Interviewer: The target is a helix-turn-helix transcriptional regulator from Sphingomonadales: MRNGTYAPATLTHREIEILAMIANGLSAKEAAQSIGIAPRTVERHVENVRMKMRARNRVHMVTCAVGQGMLTVEPAGHAIAIEQMQQELDFH

The starting binder is a nanobody, numbered sequentially along its chain: QVQLQESGGGLVQAGGSLRLSCAASGSVSSLNTMTWYRQAPGKQREWVATMINGGILVYASSVEGRFTLSRDNAKNTVYLQMNSLKPEDTAVYYCNLRQGYKEYWGQGTQVTVSS

Predicted starting complex, target first:
Amino acid sequence: MRNGTYAPATLTHREIEILAMIANGLSAKEAAQSIGIAPRTVERHVENVRMKMRARNRVHMVTCAVGQGMLTVEPAGHAIAIEQMQQELDFH
Amino acid sequence: QVQLQESGGGLVQAGGSLRLSCAASGSVSSLNTMTWYRQAPGKQREWVATMINGGILVYASSVEGRFTLSRDNAKNTVYLQMNSLKPEDTAVYYCNLRQGYKEYWGQGTQVTVSS
């Protein structure tokens, strides 16, 4: 059982957006176009997500994200991303 | 340039529903990100939900299952259907659009959920 301090994938908002796009079949180039950043920056975010998920590759990354409740897969194969709320008491 | 107009806010009892609209006008690209934020009195602005390219959905865990994004392709309008509303959902709701390297904000719409 995970304890109350288990947070294996504290993804940034940008990382969740990119995860959602990759999970829905977009290439890094398409994802970059969608949010107005360089493709190389998307690739860095994907690698960060993969490392945070402890995933072997992008396919495994998506599977891990589903298993952790960060993605919900609908019958048509669409993935919906869920982002945890952070920073309730950060005054600085 | 793009202008955003939110609507659909109001006063509702706990457990009720509201549908917010964010209508975009101007030079709107099909490659954009539409995001709802909210800000309650005395709190920091909180991200609620994002629609990427009119179809990829991302929700905050606090609203997942209760709030649903949708859009009307013909009107460049994104909707936020808010069900099972709670007093803690009380806030000004803001629509945000990002396309290319540009970001646009609406003026906000007040949602008040009474117990």
């Amino acid at each position: 059982m995970r304890n109350g301090t288990y947070a294996p994938a504290t993804l940034t908002h940008r990382e969740i957006e990119i995860l959602a796009m990759i999970a829905n079949g977009l290439s890094a180039k398409e994802a970059a176009q969608s949010i107005g950043i360089a493709p190389r920056t998307v690739e860095r975010h994907v690698e960060n997500v993969r490392m945070k998920m402890r995933a072997r590759n992008r396919v495994h990354m998506v599977t891990c994200a589903v298993g952790q409740g960060m993605l919900t897969v609908e019958p048509a194969g669409h993935a919906i991303a869920i982002e945890q709320m952070q920073q309730e008491l950060d005054f600085h | 340039q793009v202008q955003l107009q939110e609507s659909g806010g109001g006063l509702v009892q706990a457990g009720g529903s509201l549908r917010l609209s964010c209508a975009a006008s101007g030079s709107v690209s099909s490659l954009n990100t539409m995001t709802w934020y909210r800000q309650a009195p005395g709190k920091q602005r909180e991200w609620v939900a994002t629609m990427i390219n009119g179809g990829i959905l991302v929700y905050a865990s606090s609203v997942e299952g209760r709030f649903t994004l949708s859009r009307d392709n013909a009107k460049n309008t994104v909707y936020l259907q808010m069900n099972s509303l709670k007093p803690e959902d009380t806030a000004v709701y803001y629509c945000n659009l990002r396309q290319g390297y540009k970001e646009y904000w609406g003026q906000g719409t007040q949602v008040t959920v009474s117990s």

How does it sit?

Designer: Mostly through CDR2. Binder residues 52, 53 and 56 meet the target's helices, while 57 to 59 run alongside its strand around Ala81. CDR1, CDR3 and the framework also approach the target. Every structure and outcome here is computed, not measured.

Interviewer: Would you expect Val28Ile/Gly55Val, at CDR1 and CDR2 positions without steady target contacts, to destabilise the complex?

Designer: Yes, it is likely destabilised. Neither new residue engages the target, so contacts don't explain it. The start remains our baseline.

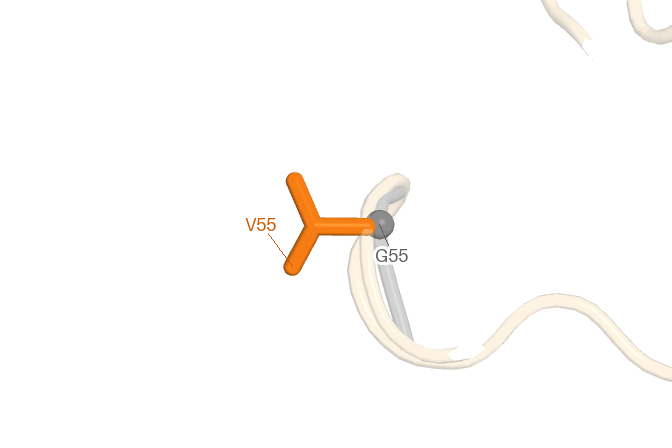
Gly55Val has no target residue nearby; close-ups show old side chains gray, new ones orange and target residues blue. Each close-up shows one of several predicted models, with close polar atoms joined by dashes; the discussion ignores those that don't recur across predictions.

Interviewer: Binder Leu31 rests on target Gln33, and CDR3's Arg98 lies near target Arg14. Is Leu31Ile/Arg98Met predicted to be an improvement?

Designer: Yes, and both changes enter the baseline. Ile31 keeps the contact, while Met98 settles against target Ile35 and Gly36, plausibly replacing charge repulsion with nonpolar packing. Binder Thr33 also reaches Ile35, and binder Trp47 and Thr50 gain hydrogen bonds to target His13 and Glu17 respectively, though a backbone bond from binder Ser61 goes.

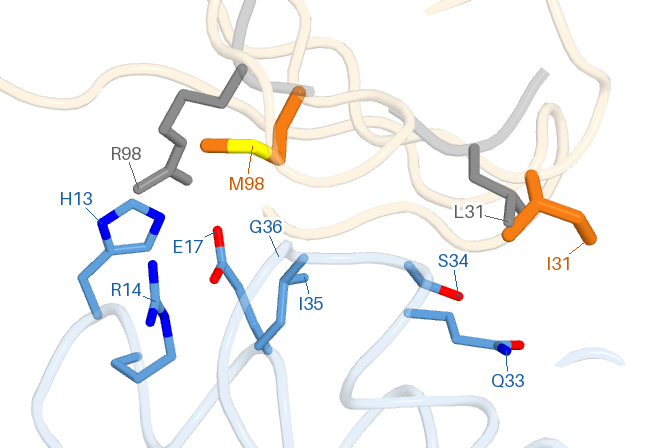
Leu31Ile/Arg98Met with target Arg14, Gln33, Ile35 and Gly36.

Interviewer: From those new contacts, does Ile31Lys/Met98Arg weaken predicted binding?

Designer: Yes, it does. Lys31 only grazes target Gln33 and Ser34, Arg98 again faces target Arg14, and binder Thr50 loses its bond to Glu17. Renewed repulsion may contribute.

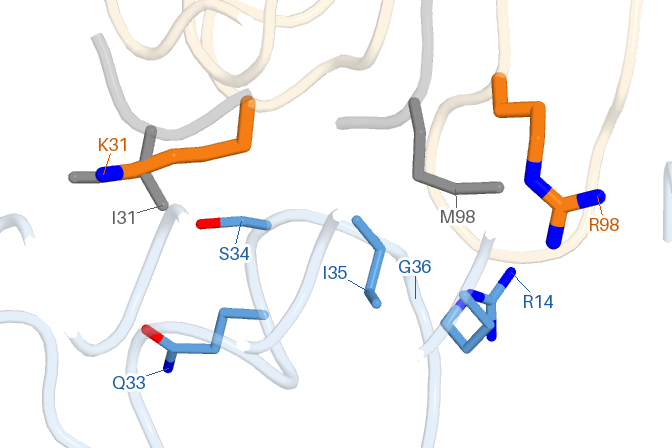
Ile31Lys/Met98Arg with target Arg14, Gln33 and Ile35.

Interviewer: In CDR1, Ile31 touches target Gln33 and Asn32 brushes target Ser34. Does Ile31Phe/Asn32Asp strengthen or weaken the modelled complex?

Designer: It weakens it greatly. Asp32 rests against Ser34, but Phe31 finds no steady partner, and binder Thr33 and Met98 lose target Ile35. The ring or the charge may unsettle the loop.

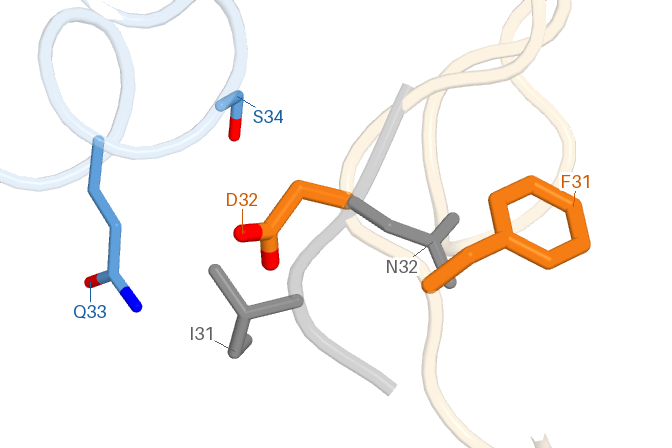
Ile31Phe/Asn32Asp with target Gln33 and Ser34.

Interviewer: Binder Tyr59 lies on target Ile80 and makes backbone bonds with Ala81 and Glu83; CDR3's Tyr101 covers target Gly36 and Ile37. Does Tyr59Asn/Tyr101Thr weaken or strengthen the predicted association?

Designer: It weakens it sharply, leaving no reliable placement. Small polar side chains probably cannot replace the two rings' packing surface.

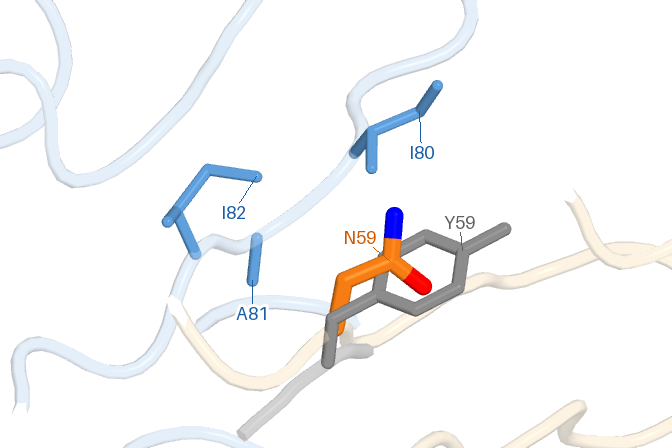
Tyr59Asn with target Ile80, Ala81 and Ile82.

Interviewer: Met34 in CDR1 and Glu103 in CDR3 have no lasting target contact. Does Met34Trp/Glu103Gln reduce predicted binding?

Designer: Yes, severely, and the binder's position becomes uncertain. Contacts offer no explanation, though residue 34 usually faces a nanobody's core, where tryptophan might not fit.

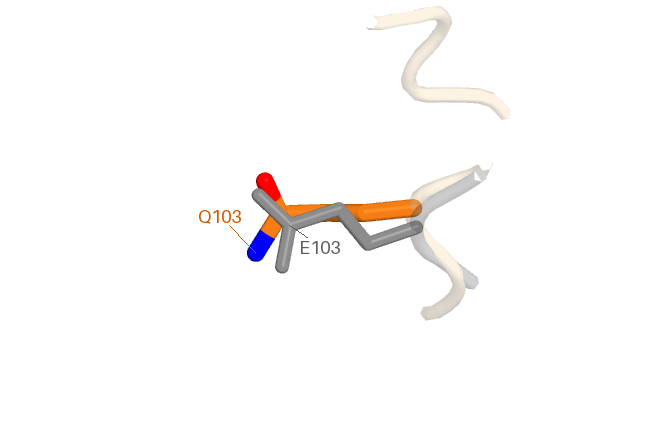
Glu103Gln laid onto the baseline pose, with no target residue nearby.

Interviewer: In CDR2, Thr50 hydrogen-bonds to target His13 and Glu17, while Leu57 touches target Ile80 and pairs backbones with Ala81. Would you expect Thr50Gly/Leu57Val to destabilise the complex?

Designer: Yes, very considerably. Gly50 loses both bonds, and the shorter Val57 keeps the backbone pairing without reaching Ile80. Either loss could matter.

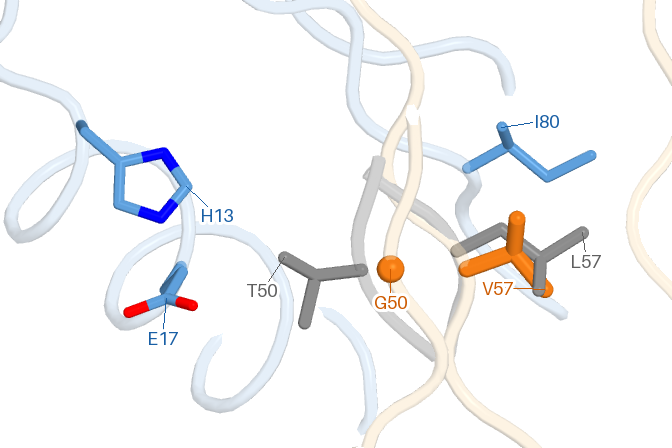
Thr50Gly/Leu57Val with target His13, Glu17 and Ile80.

Interviewer: Binder Ile52 sits against target Glu17 and Met21, and Asn53 hydrogen-bonds to target Ser34. Is Ile52Ser/Asn53Asp a predicted improvement?

Designer: No, a large step backward, with no dependable pose. Serine offers little nonpolar surface, and aspartate's side chain cannot donate a hydrogen bond as asparagine's can; either may be responsible.

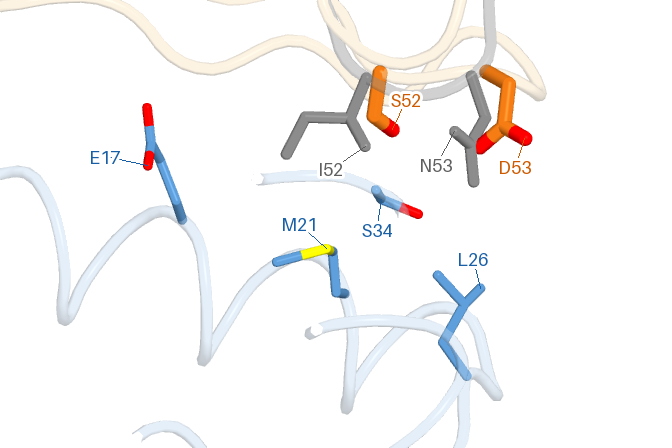
Ile52Ser/Asn53Asp laid onto the baseline pose, with target Glu17, Met21 and Ser34.

Interviewer: Return to Thr50, bonded to target His13 and Glu17, and Leu57, on target Ile80. Does Thr50Ile/Leu57Phe weaken modelled binding?

Designer: Yes, greatly. Phe57 preserves leucine's contacts. Ile50 touches both partners but cannot hydrogen-bond to them, and binder Trp47 loses its His13 bond. That suggests this polar patch wants a hydroxyl, although phenylalanine's bulk could contribute.

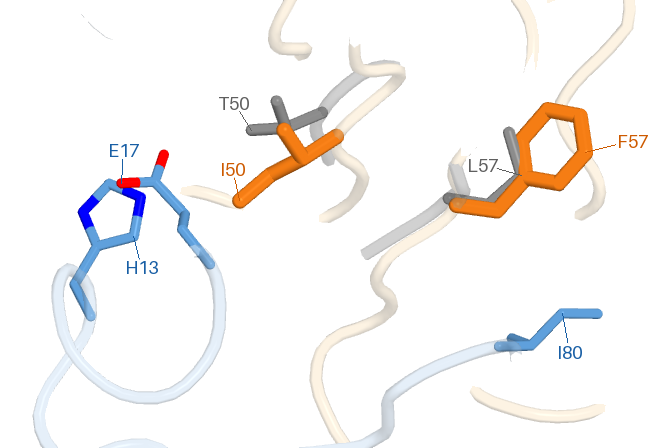
Thr50Ile/Leu57Phe with target His13, Glu17 and Ile80.

Interviewer: Binder Ile56 nestles among target Ala20, Met21, Asn24 and Leu26, while Tyr59 lines the target strand. Does Ile56Asn/Tyr59Asn strengthen or weaken the predicted complex?

Designer: It weakens it drastically, and no convincing arrangement emerges. Both changes put polar amides against largely nonpolar surfaces, probably a poor match.

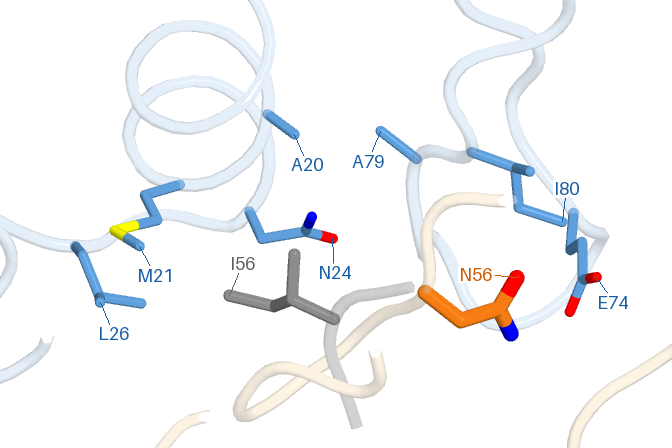
Ile56Asn with target Ala20, Met21, Asn24 and Leu26.

Interviewer: Binder Leu57 and Tyr59 both touch target Ile80. Does Leu57Ile/Tyr59His weaken or strengthen the modelled association?

Designer: It weakens it. Both keep their backbone bonds and Ile57 still reaches Ile80, but His59 does not. Strand pairing alone seems insufficient.

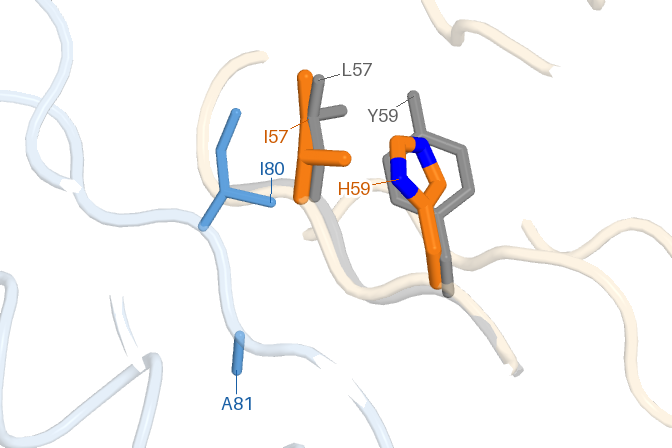
Leu57Ile/Tyr59His with target Ile80 and Ala81.

Interviewer: Binder Ile52 and Ile56 flank target Met21. Does Ile52Tyr/Ile56Thr reduce predicted binding?

Designer: Yes, heavily, with no trustworthy placement. Tyrosine may crowd the helix, while threonine brings a hydroxyl into a mostly greasy hollow.

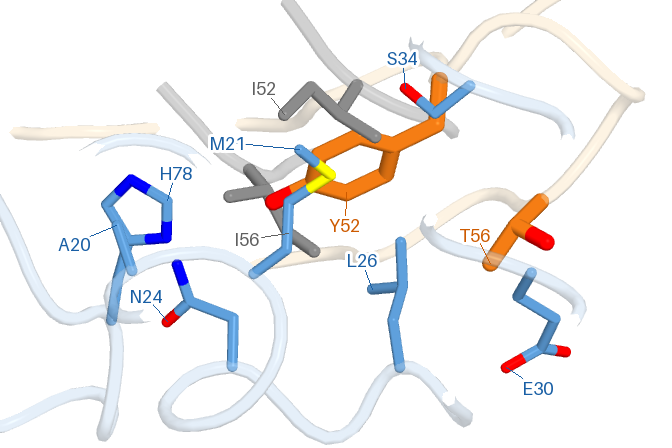
Ile52Tyr/Ile56Thr with target Ala20, Met21, Asn24 and Leu26.

Interviewer: Ile56 fills that hollow, and Leu57 meets target Ile80. Would you expect Ile56Val/Leu57Val to destabilise the complex?

Designer: Yes, strongly; the pose is again unresolved. Each side chain stays nonpolar but loses a carbon, so reach may matter alongside chemistry.

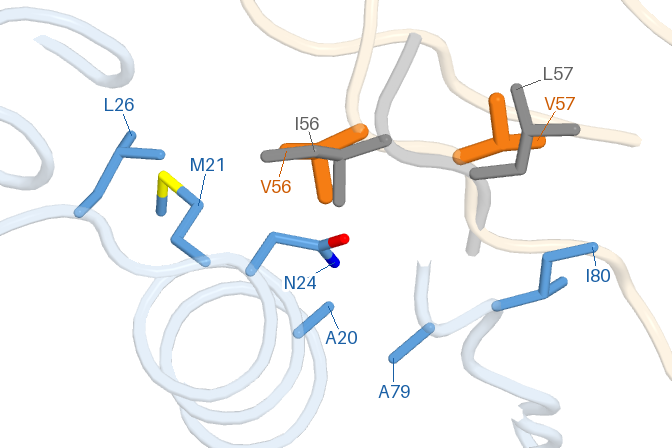
Ile56Val/Leu57Val with target Met21, Leu26 and Ile80.

Interviewer: With binder Ile31 on target Gln33 and Tyr59 along the strand, is Ile31Val/Tyr59His predicted to improve on the baseline?

Designer: No, it falls far behind. Val31 retains Gln33, but His59 only skims target Ala81 to Glu83, without the backbone bonds. Both histidine designs lose the ring's contact with Ile80, which may loosen the pairing.

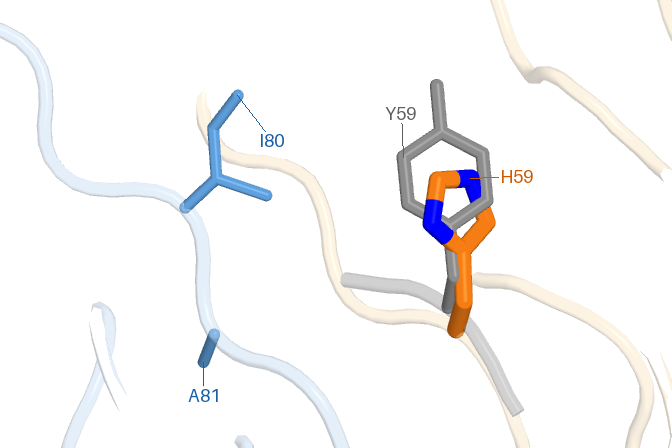
Tyr59His with target Ile80 and Ala81.

Interviewer: In CDR3, Met98 touches target Ile35 and Gly36, while Gly100 has no steady partner. Does Met98Arg/Gly100Asn weaken predicted binding?

Designer: Yes, it does. Asn100 adds no contact, Arg98 approaches target Arg14, and binder Tyr101 loses target Ile37. Both designs restoring arginine fall behind, consistent with repulsion, though neither isolates it.

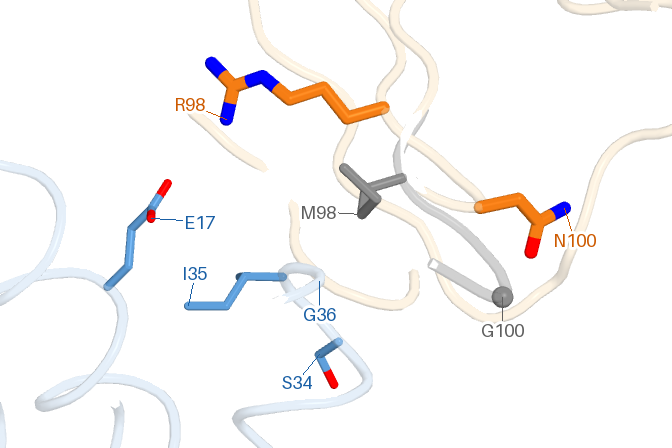
Met98Arg/Gly100Asn with target Glu17, Ser34, Ile35 and Gly36.

Interviewer: Consider Thr50Asp/Leu57Thr, where the binder bonds to target His13 and Glu17 and leans on Ile80. Does it strengthen or weaken the modelled complex?

Designer: It weakens it greatly, leaving the placement uncertain. Aspartate would likely repel Glu17, and threonine offers Ile80 less nonpolar surface.

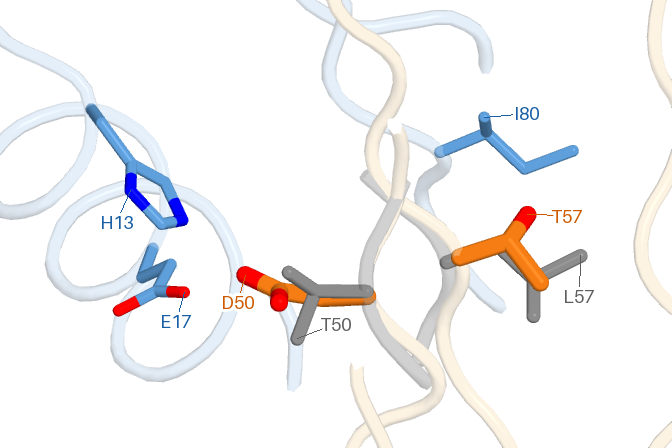
Thr50Asp/Leu57Thr laid onto the baseline pose, with target His13, Glu17 and Ile80.

Interviewer: Neither Gly55 in CDR2 nor Gly100 in CDR3 steadily touches the target. Does Gly55Val/Gly100Asp weaken or strengthen the predicted association?

Designer: It strengthens it, and both changes join the baseline. Neither new residue makes a steady contact, so the cause is unclear. Replacing glycines might restrain the loops, but Gly55Val also appeared in a design that fell behind, so it isn't reliably helpful.

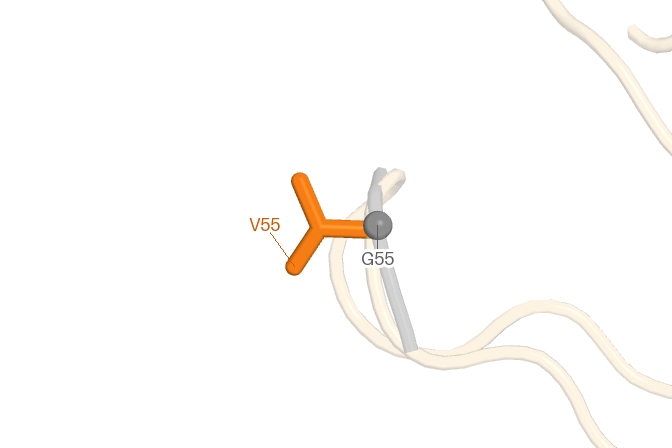
Gly55Val, with no target residue close enough to draw.

Interviewer: Which design comes out best?

Designer: That one, carrying Leu31Ile/Gly55Val/Arg98Met/Gly100Asp. It is predicted to be far better than the start, with moderate confidence in its interface: QVQLQESGGGLVQAGGSLRLSCAASGSVSSINTMTWYRQAPGKQREWVATMINGVILVYASSVEGRFTLSRDNAKNTVYLQMNSLKPEDTAVYYCNLMQDYKEYWGQGTQVTVSS

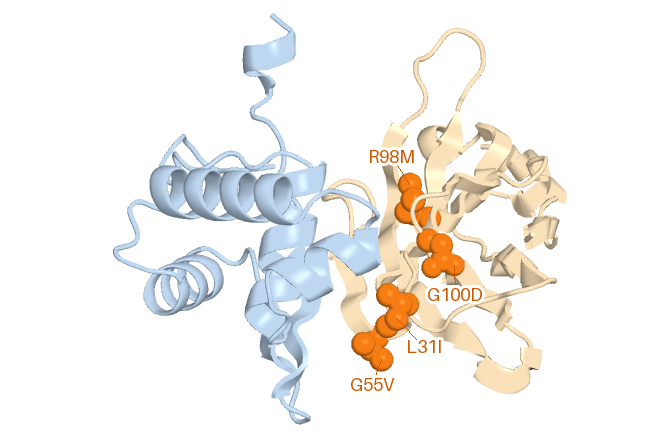
The final complex, with the target pale blue, the binder pale orange and changed side chains as orange spheres.

Interviewer: What does this target want from a binder?

Designer: The predictions favor a CDR2 that grips both helices and strand. That means isoleucines at binder positions 52 and 56 around target Met21, and Leu57 and Tyr59 covering target Ile80 while their backbones pair with the strand. Among polar contacts, they favor binder Thr50 and Trp47 at the target's His13 and Glu17 patch, and binder Asn53 at target Ser34.

Around that core, they favor binder Ile31 against target Gln33, with uncharged Met98 and aromatic Tyr101 over target Ile35 to Ile37. They disfavor positive charge near target Arg14, negative charge beside Glu17, and shorter or more polar side chains at CDR2's packing positions. Because every change came paired, these single-position preferences remain inferences.